Substitutions in a minibinder against Cas2

The surface this binder covers is a stretch of beta sheet and adjoining loops, where aliphatic side chains lie among lysines and arginines. It belongs to the CRISPR-associated endoribonuclease Cas2 from Kosmotogaceae. The 91-residue minibinder pairs its fourth strand with the target's backbone and lays its second helix across the sheet. All structures and outcomes here are computed from models of the interface, not measured.

Target sequence: MRNYILIVYDVKEKRVNKILKICRQFLDWVQNSVHVGELTKAVFEKLKVKLTKVTNKEEDSIRISKIRTGKMLRLEILGIHKKQVLDNGII

Starting binder: DEPIIELEAEASSGGMSAADAAYEEAEKELEGEDAEPILQIVGALLSAFANAKRQILRIRRLSKGKYRIDIEAIDKNGNEYTIPAIIEFLN

Each trial alters the template, the best-ranked design so far, and is compared with it.

Trial 1 makes E80I in strand 4, where binder Glu80 forms a salt bridge and a backbone hydrogen bond with target Lys83. Does the variant still hold onto the target as well as before?

Prediction: Yes, about as well, and the template stays. Isoleucine keeps the backbone bond, and binder Ser47 gains a hydrogen bond to target Arg63. The salt bridge seems dispensable.

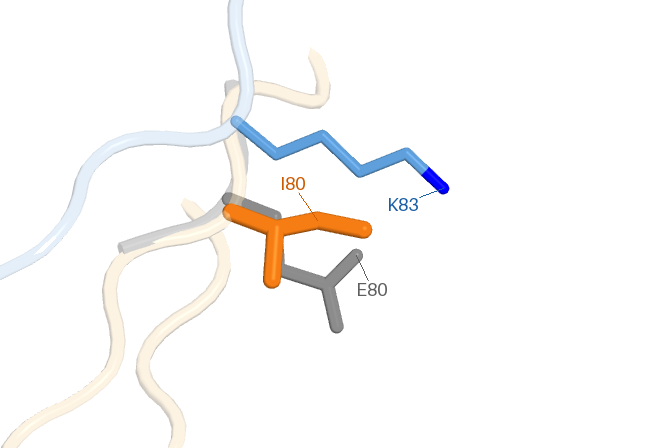
E80I beside target Lys83, with the old side chain gray, the new one orange and the target blue. Throughout, dashed lines are the polar contacts of just the one model drawn; the text follows the consensus of the predictions, so the two can differ.

Trial 2 makes Q40W in helix 2. Binder Gln40 rests on target Ile67 and hydrogen-bonds to the backbone of Arg68. True or false: the variant binds less tightly than the template.

Prediction: True, it is expected to bind less tightly. Tryptophan still meets target Ile67 but loses the hydrogen bond, suggesting that a slimmer, neutral polar side chain fits better.

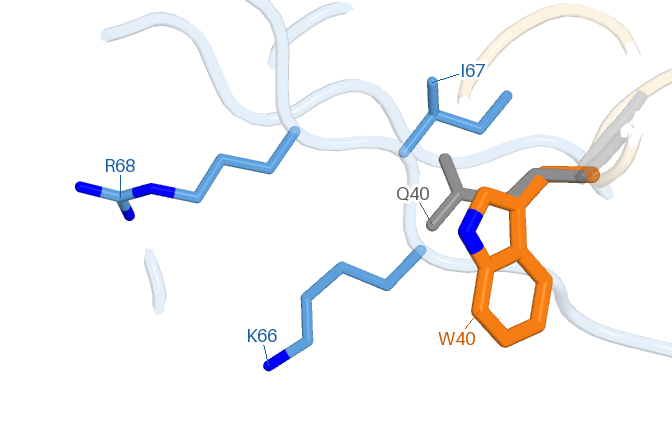
Q40W with target Lys66, Ile67 and Arg68.

Trial 3, E33Q, neutralizes a binder loop glutamate that forms a salt bridge with target Lys71. Is the variant a weaker or stronger partner?

Prediction: Apparently neither. Glutamine only grazes the lysine, whose salt bridge with binder Asp34 may suffice. The template keeps Glu33.

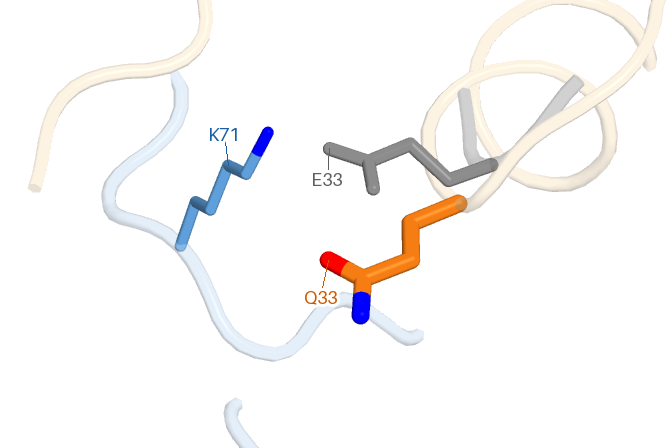
E33Q with target Lys71.

Trial 4 combines E80I/I83L in strand 4. Binder Glu80 pairs with target Lys83, while binder Ile83 lies against target Ile77 and Ile80. Could the pair boost affinity?

Prediction: Yes, it likely boosts binding, and this variant becomes the template. Binder Ile80 touches target Lys83 and Val85, binder Leu83 keeps both isoleucine contacts, and binder Phe49 now reaches target Ile80. Since E80I alone changes little, leucine's different branching probably improves the hydrophobic fit, alone or together with it.

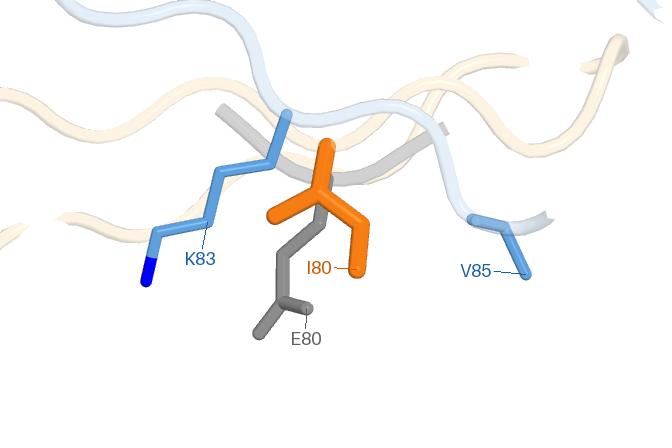
E80I with target Lys83 and Val85.

Trial 5 makes G43W/F89I. Binder Gly43, in helix 2, scarcely meets target Arg63, and binder Phe89, in strand 4, leans on target Lys71 and Leu73. Does the variant hold on as well as before?

Prediction: No, its modelled hold is far weaker. No reliable placement on the target emerges, so contacts cannot explain the loss or assign it to either substitution.

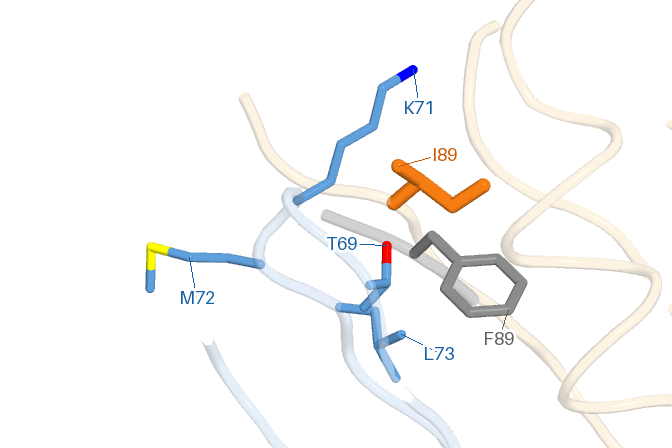
F89I with target Thr69, Lys71, Met72 and Leu73.

Trial 6 makes Q40E. In the current template, binder Gln40 only brushes target Ser65, Lys66 and Ile67. True or false: the variant binds less tightly.

Prediction: True, computed binding is much weaker. Glutamate contacts target Ile67 and hydrogen-bonds to the Arg68 backbone, which does not explain the drop. Partly burying a charge may cost more than these contacts return.

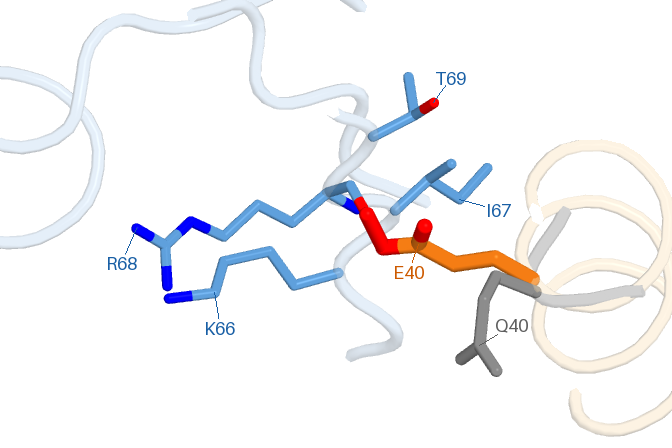
Q40E with target Lys66, Ile67, Arg68 and Thr69, the old binder overlaid on the new pose.

Trial 7, A48L, enlarges a helix 2 alanine that hardly reaches target Val8. Is the variant a weaker or stronger partner?

Prediction: Stronger, it appears, and A48L joins the template. Leucine settles against target Val8 and Val34, and binder Ile41 gains target Leu75, although binder Ser47 leaves target Arg63. The longer side chain probably fills hydrophobic space that alanine leaves empty.

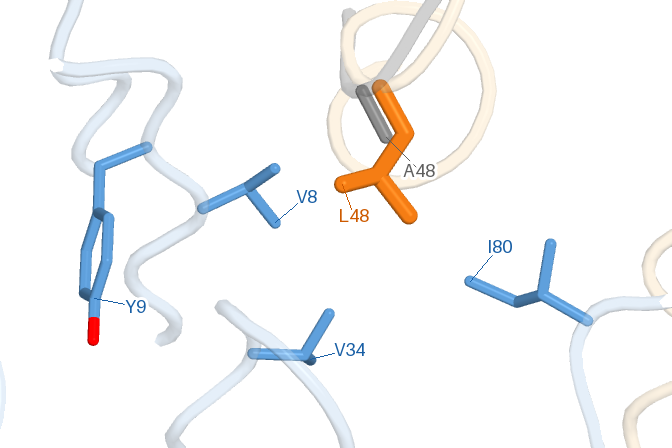
A48L with target Val8, Tyr9, Val34 and Ile80.

Trial 8 makes P3L in strand 1, where binder Pro3 has no lasting contact with the target. Could it boost affinity?

Prediction: Yes, it likely boosts binding, and P3L is carried forward. Leucine makes no lasting contact either, and binder Ile86 loses its packing against target Leu78, so the contacts offer no explanation. Replacing proline, which lacks a backbone NH, may steady the binder's own sheet.

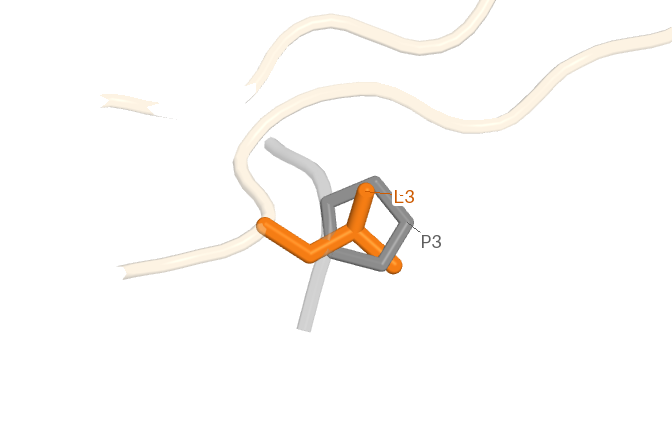
P3L, with no target residue near enough to draw.

Trial 9, L45V, shortens a helix 2 leucine that lightly touches target Ile77. Does the variant hold on as well as before?

Prediction: No, it is expected to hold on less well. Valine has no consistent target contact. Its shorter reach and poorer fit to helical geometry may both contribute.

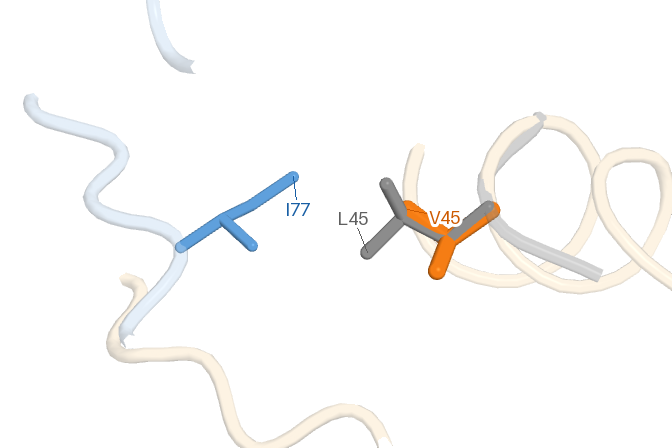
L45V with target Ile77.

Trial 10 makes P84Q in strand 4. Binder Pro84 shares a backbone hydrogen bond with target Leu78 and sits against Leu78 and His81. True or false: the variant binds less tightly.

Prediction: False; modelled binding is roughly equal, and the template keeps proline. Glutamine retains target Leu78 and adds a backbone bond to Gly79. Lost packing against target Ile77, His81 and Lys83 may offset that gain.

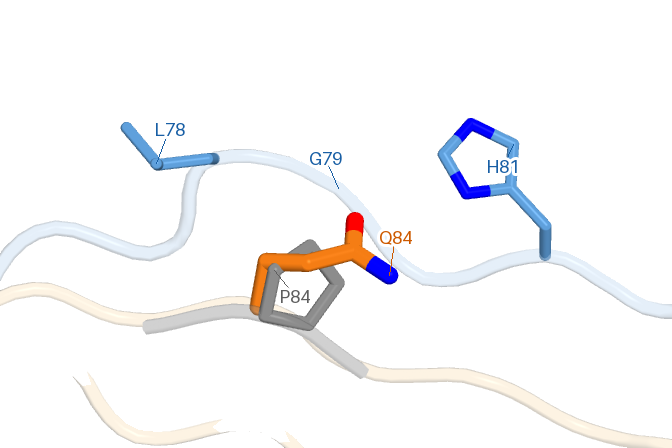
P84Q with target Leu78, Gly79 and His81.

Trial 11 makes I41S in helix 2, where binder Ile41 nestles among target Leu6, Ile67, Leu73 and Leu75. Is the variant a weaker or stronger partner?

Prediction: Far weaker, it appears. Serine merely skims target Ile67 and Leu73. Binder Ala44, Leu45 and Leu48 find new contacts, but these apparently cannot compensate for a small polar residue in a hydrophobic cluster.

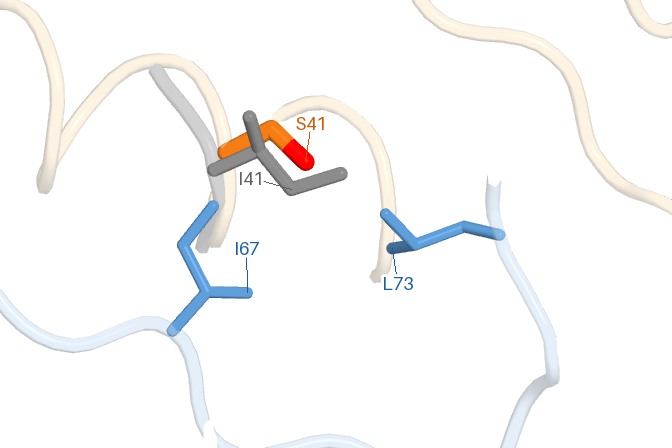
I41S with target Ile67 and Leu73, the old binder overlaid on the new pose.

Trial 12, N91P, replaces the binder's terminal asparagine, which just grazes target Lys71. Could it boost affinity?

Prediction: No, binding likely stays level, and the template is unchanged. Proline makes no persistent contact, so this position probably contributes little.

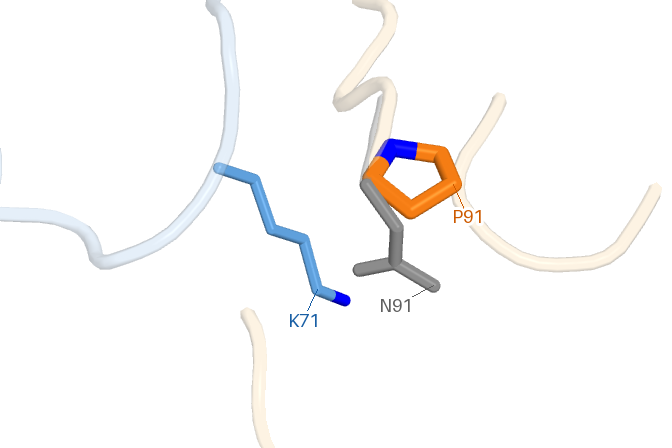
N91P with target Lys71.

Trial 13, I80E, restores the starting glutamate. Binder Ile80 lies against target Lys83 and shares a backbone hydrogen bond with it. Does the variant hold on as well as before?

Prediction: Yes, about as well, and the template keeps isoleucine. Glutamate retains only the backbone bond, with no salt bridge. This indifference points to I83L as the source of the gain in trial 4.

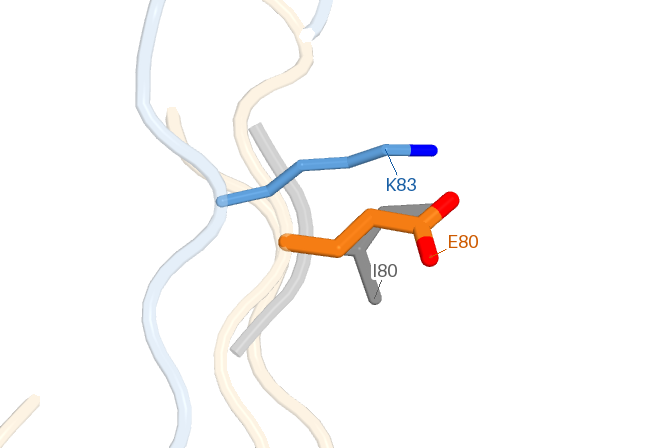
I80E with target Lys83.

Trial 14 makes L83Y in strand 4, where binder Leu83 contacts target Ile77 and Ile80. True or false: the variant binds less tightly.

Prediction: True, computed binding weakens. Tyrosine keeps target Ile80 but loses Ile77, while binder Ile41 and Phe49 part from target Leu75 and Ile80, respectively. The bulky ring may disturb a fit that favors leucine even over isoleucine.

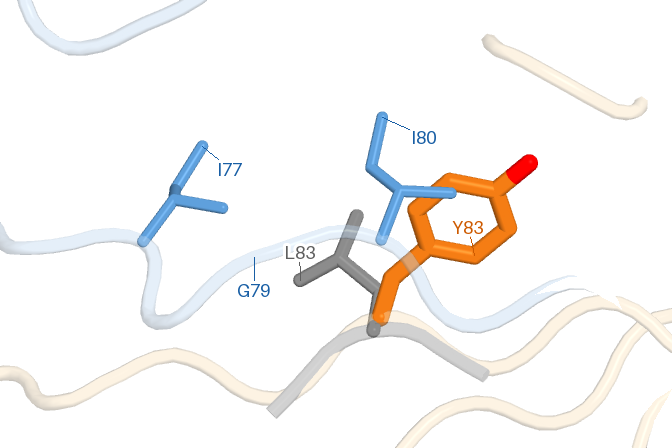
L83Y with target Ile77, Gly79 and Ile80.

Trial 15 makes F89I alone, replacing the binder ring that rests on target Lys71 and Leu73. Is the variant a weaker or stronger partner?

Prediction: Much weaker, it appears. Isoleucine touches the same residues, but binder Glu33 loses its salt bridge and binder Thr82 leaves target Lys83. Trial 3 suggests that bridge matters little, so the ring's broad face is the likelier loss. F89I could thus account for trial 5, leaving the effect of G43W unknown.

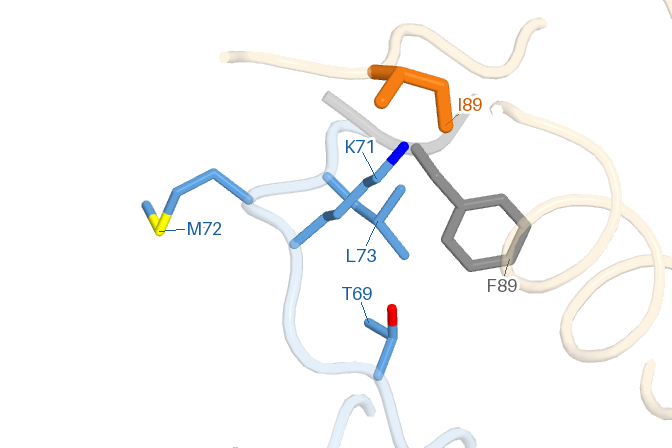
F89I with target Thr69, Lys71, Met72 and Leu73.

Trial 16 combines I41A/F49S. Binder Ile41 meets target Leu6, Ile67, Leu73 and Leu75, and binder Phe49, in a loop, meets target Ile80. Could the pair boost affinity?

Prediction: No, it likely reduces binding sharply. Alanine only brushes target Ile67, and serine makes no stable contact. Lost hydrophobic packing is the probable cause, consistent with trial 11, though the two effects cannot be separated.

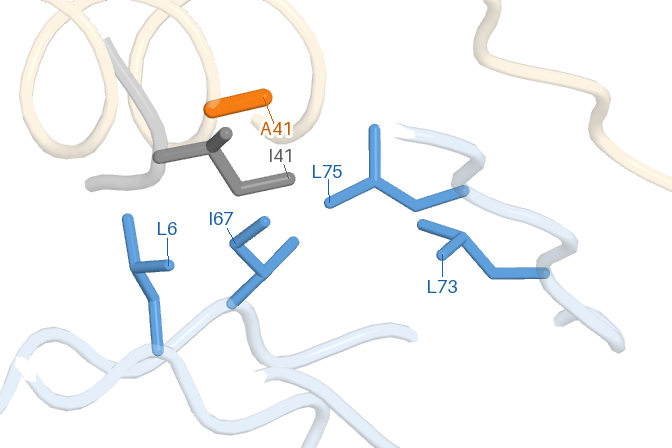
I41A with target Leu6, Ile67, Leu73 and Leu75.

Trial 17 makes P37M/Y81W. Binder Pro37, in helix 2, skims target Ile67, Arg68 and Thr69, while binder Tyr81, in strand 4, lies against target Lys82. Does the variant hold on as well as before?

Prediction: No, its modelled hold is far weaker. Methionine contacts target Ile67 and Thr69, and tryptophan keeps Lys82. Helix 2 gains hydrogen bonds to the target, while binder Leu90 leaves target Arg74. These changes do not explain so large a drop or single out either substitution.

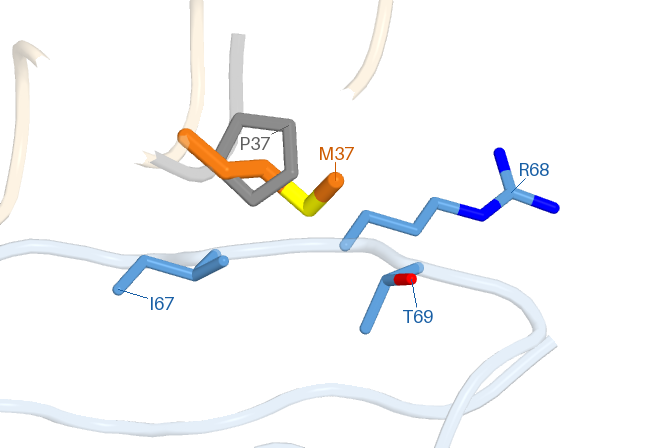
P37M with target Ile67, Arg68 and Thr69.

Trial 18 makes F49Y/E72H. Binder Phe49 rests on target Ile80, and binder Glu72, in strand 3, forms a salt bridge with target Lys83. True or false: the variant binds less tightly.

Prediction: False; expected binding is roughly equal, and the template stays. Tyrosine only grazes target Ile80 and histidine has no lasting contact, suggesting that neither original interaction is essential.

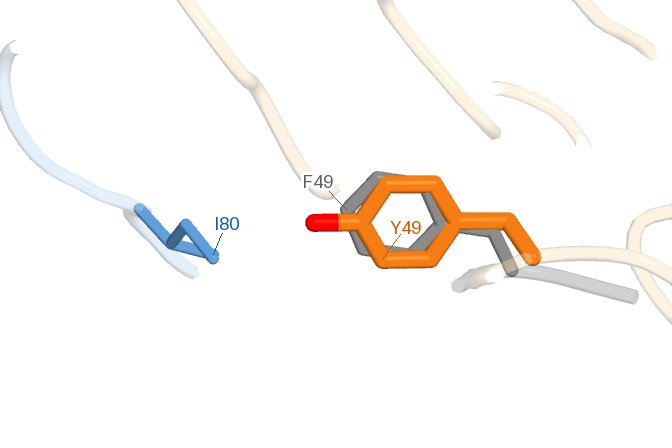
F49Y with target Ile80.

The best design overall is the template from trial 8, carrying P3L/A48L/E80I/I83L. It is predicted to bind far better than the start, and its interface is modelled with confidence.

Final binder: DELIIELEAEASSGGMSAADAAYEEAEKELEGEDAEPILQIVGALLSLFANAKRQILRIRRLSKGKYRIDIEAIDKNGNIYTLPAIIEFLN

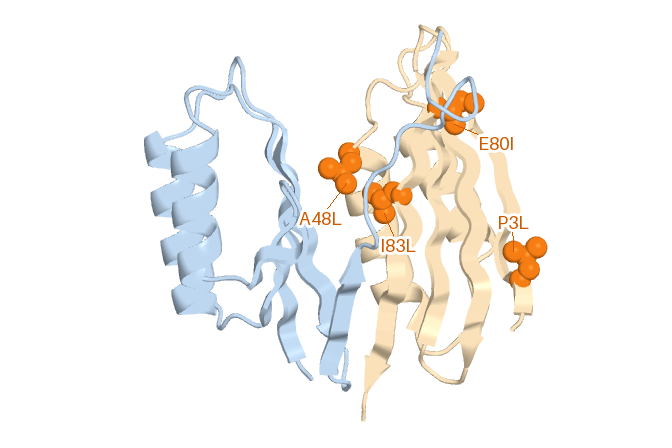
The final complex, with the target pale blue, the binder pale orange and side chains that differ from the start as orange spheres.

The predictions favor a binder whose strand 4 pairs with the target backbone between Met72 and Lys83, supported by well-fitted hydrophobic side chains. On helix 2, they favor isoleucine at 41 for the cluster around target Ile67 and Leu73, leucine at 48 to reach target Val8, and leucine over valine at 45. On strand 4, they favor leucine at 83 against target Ile77 and Ile80, and phenylalanine at 89 against target Lys71 and Leu73. Away from the interface, leucine outranks proline at binder position 3.

Individual salt bridges appear to matter less, and binder positions 33, 80, 84 and 91 tolerate the substitutions tried. The predictions argue against shrinking binder residue 41, placing tyrosine at 83 or isoleucine at 89, replacing Gln40 with tryptophan or glutamate, and combining P37M/Y81W.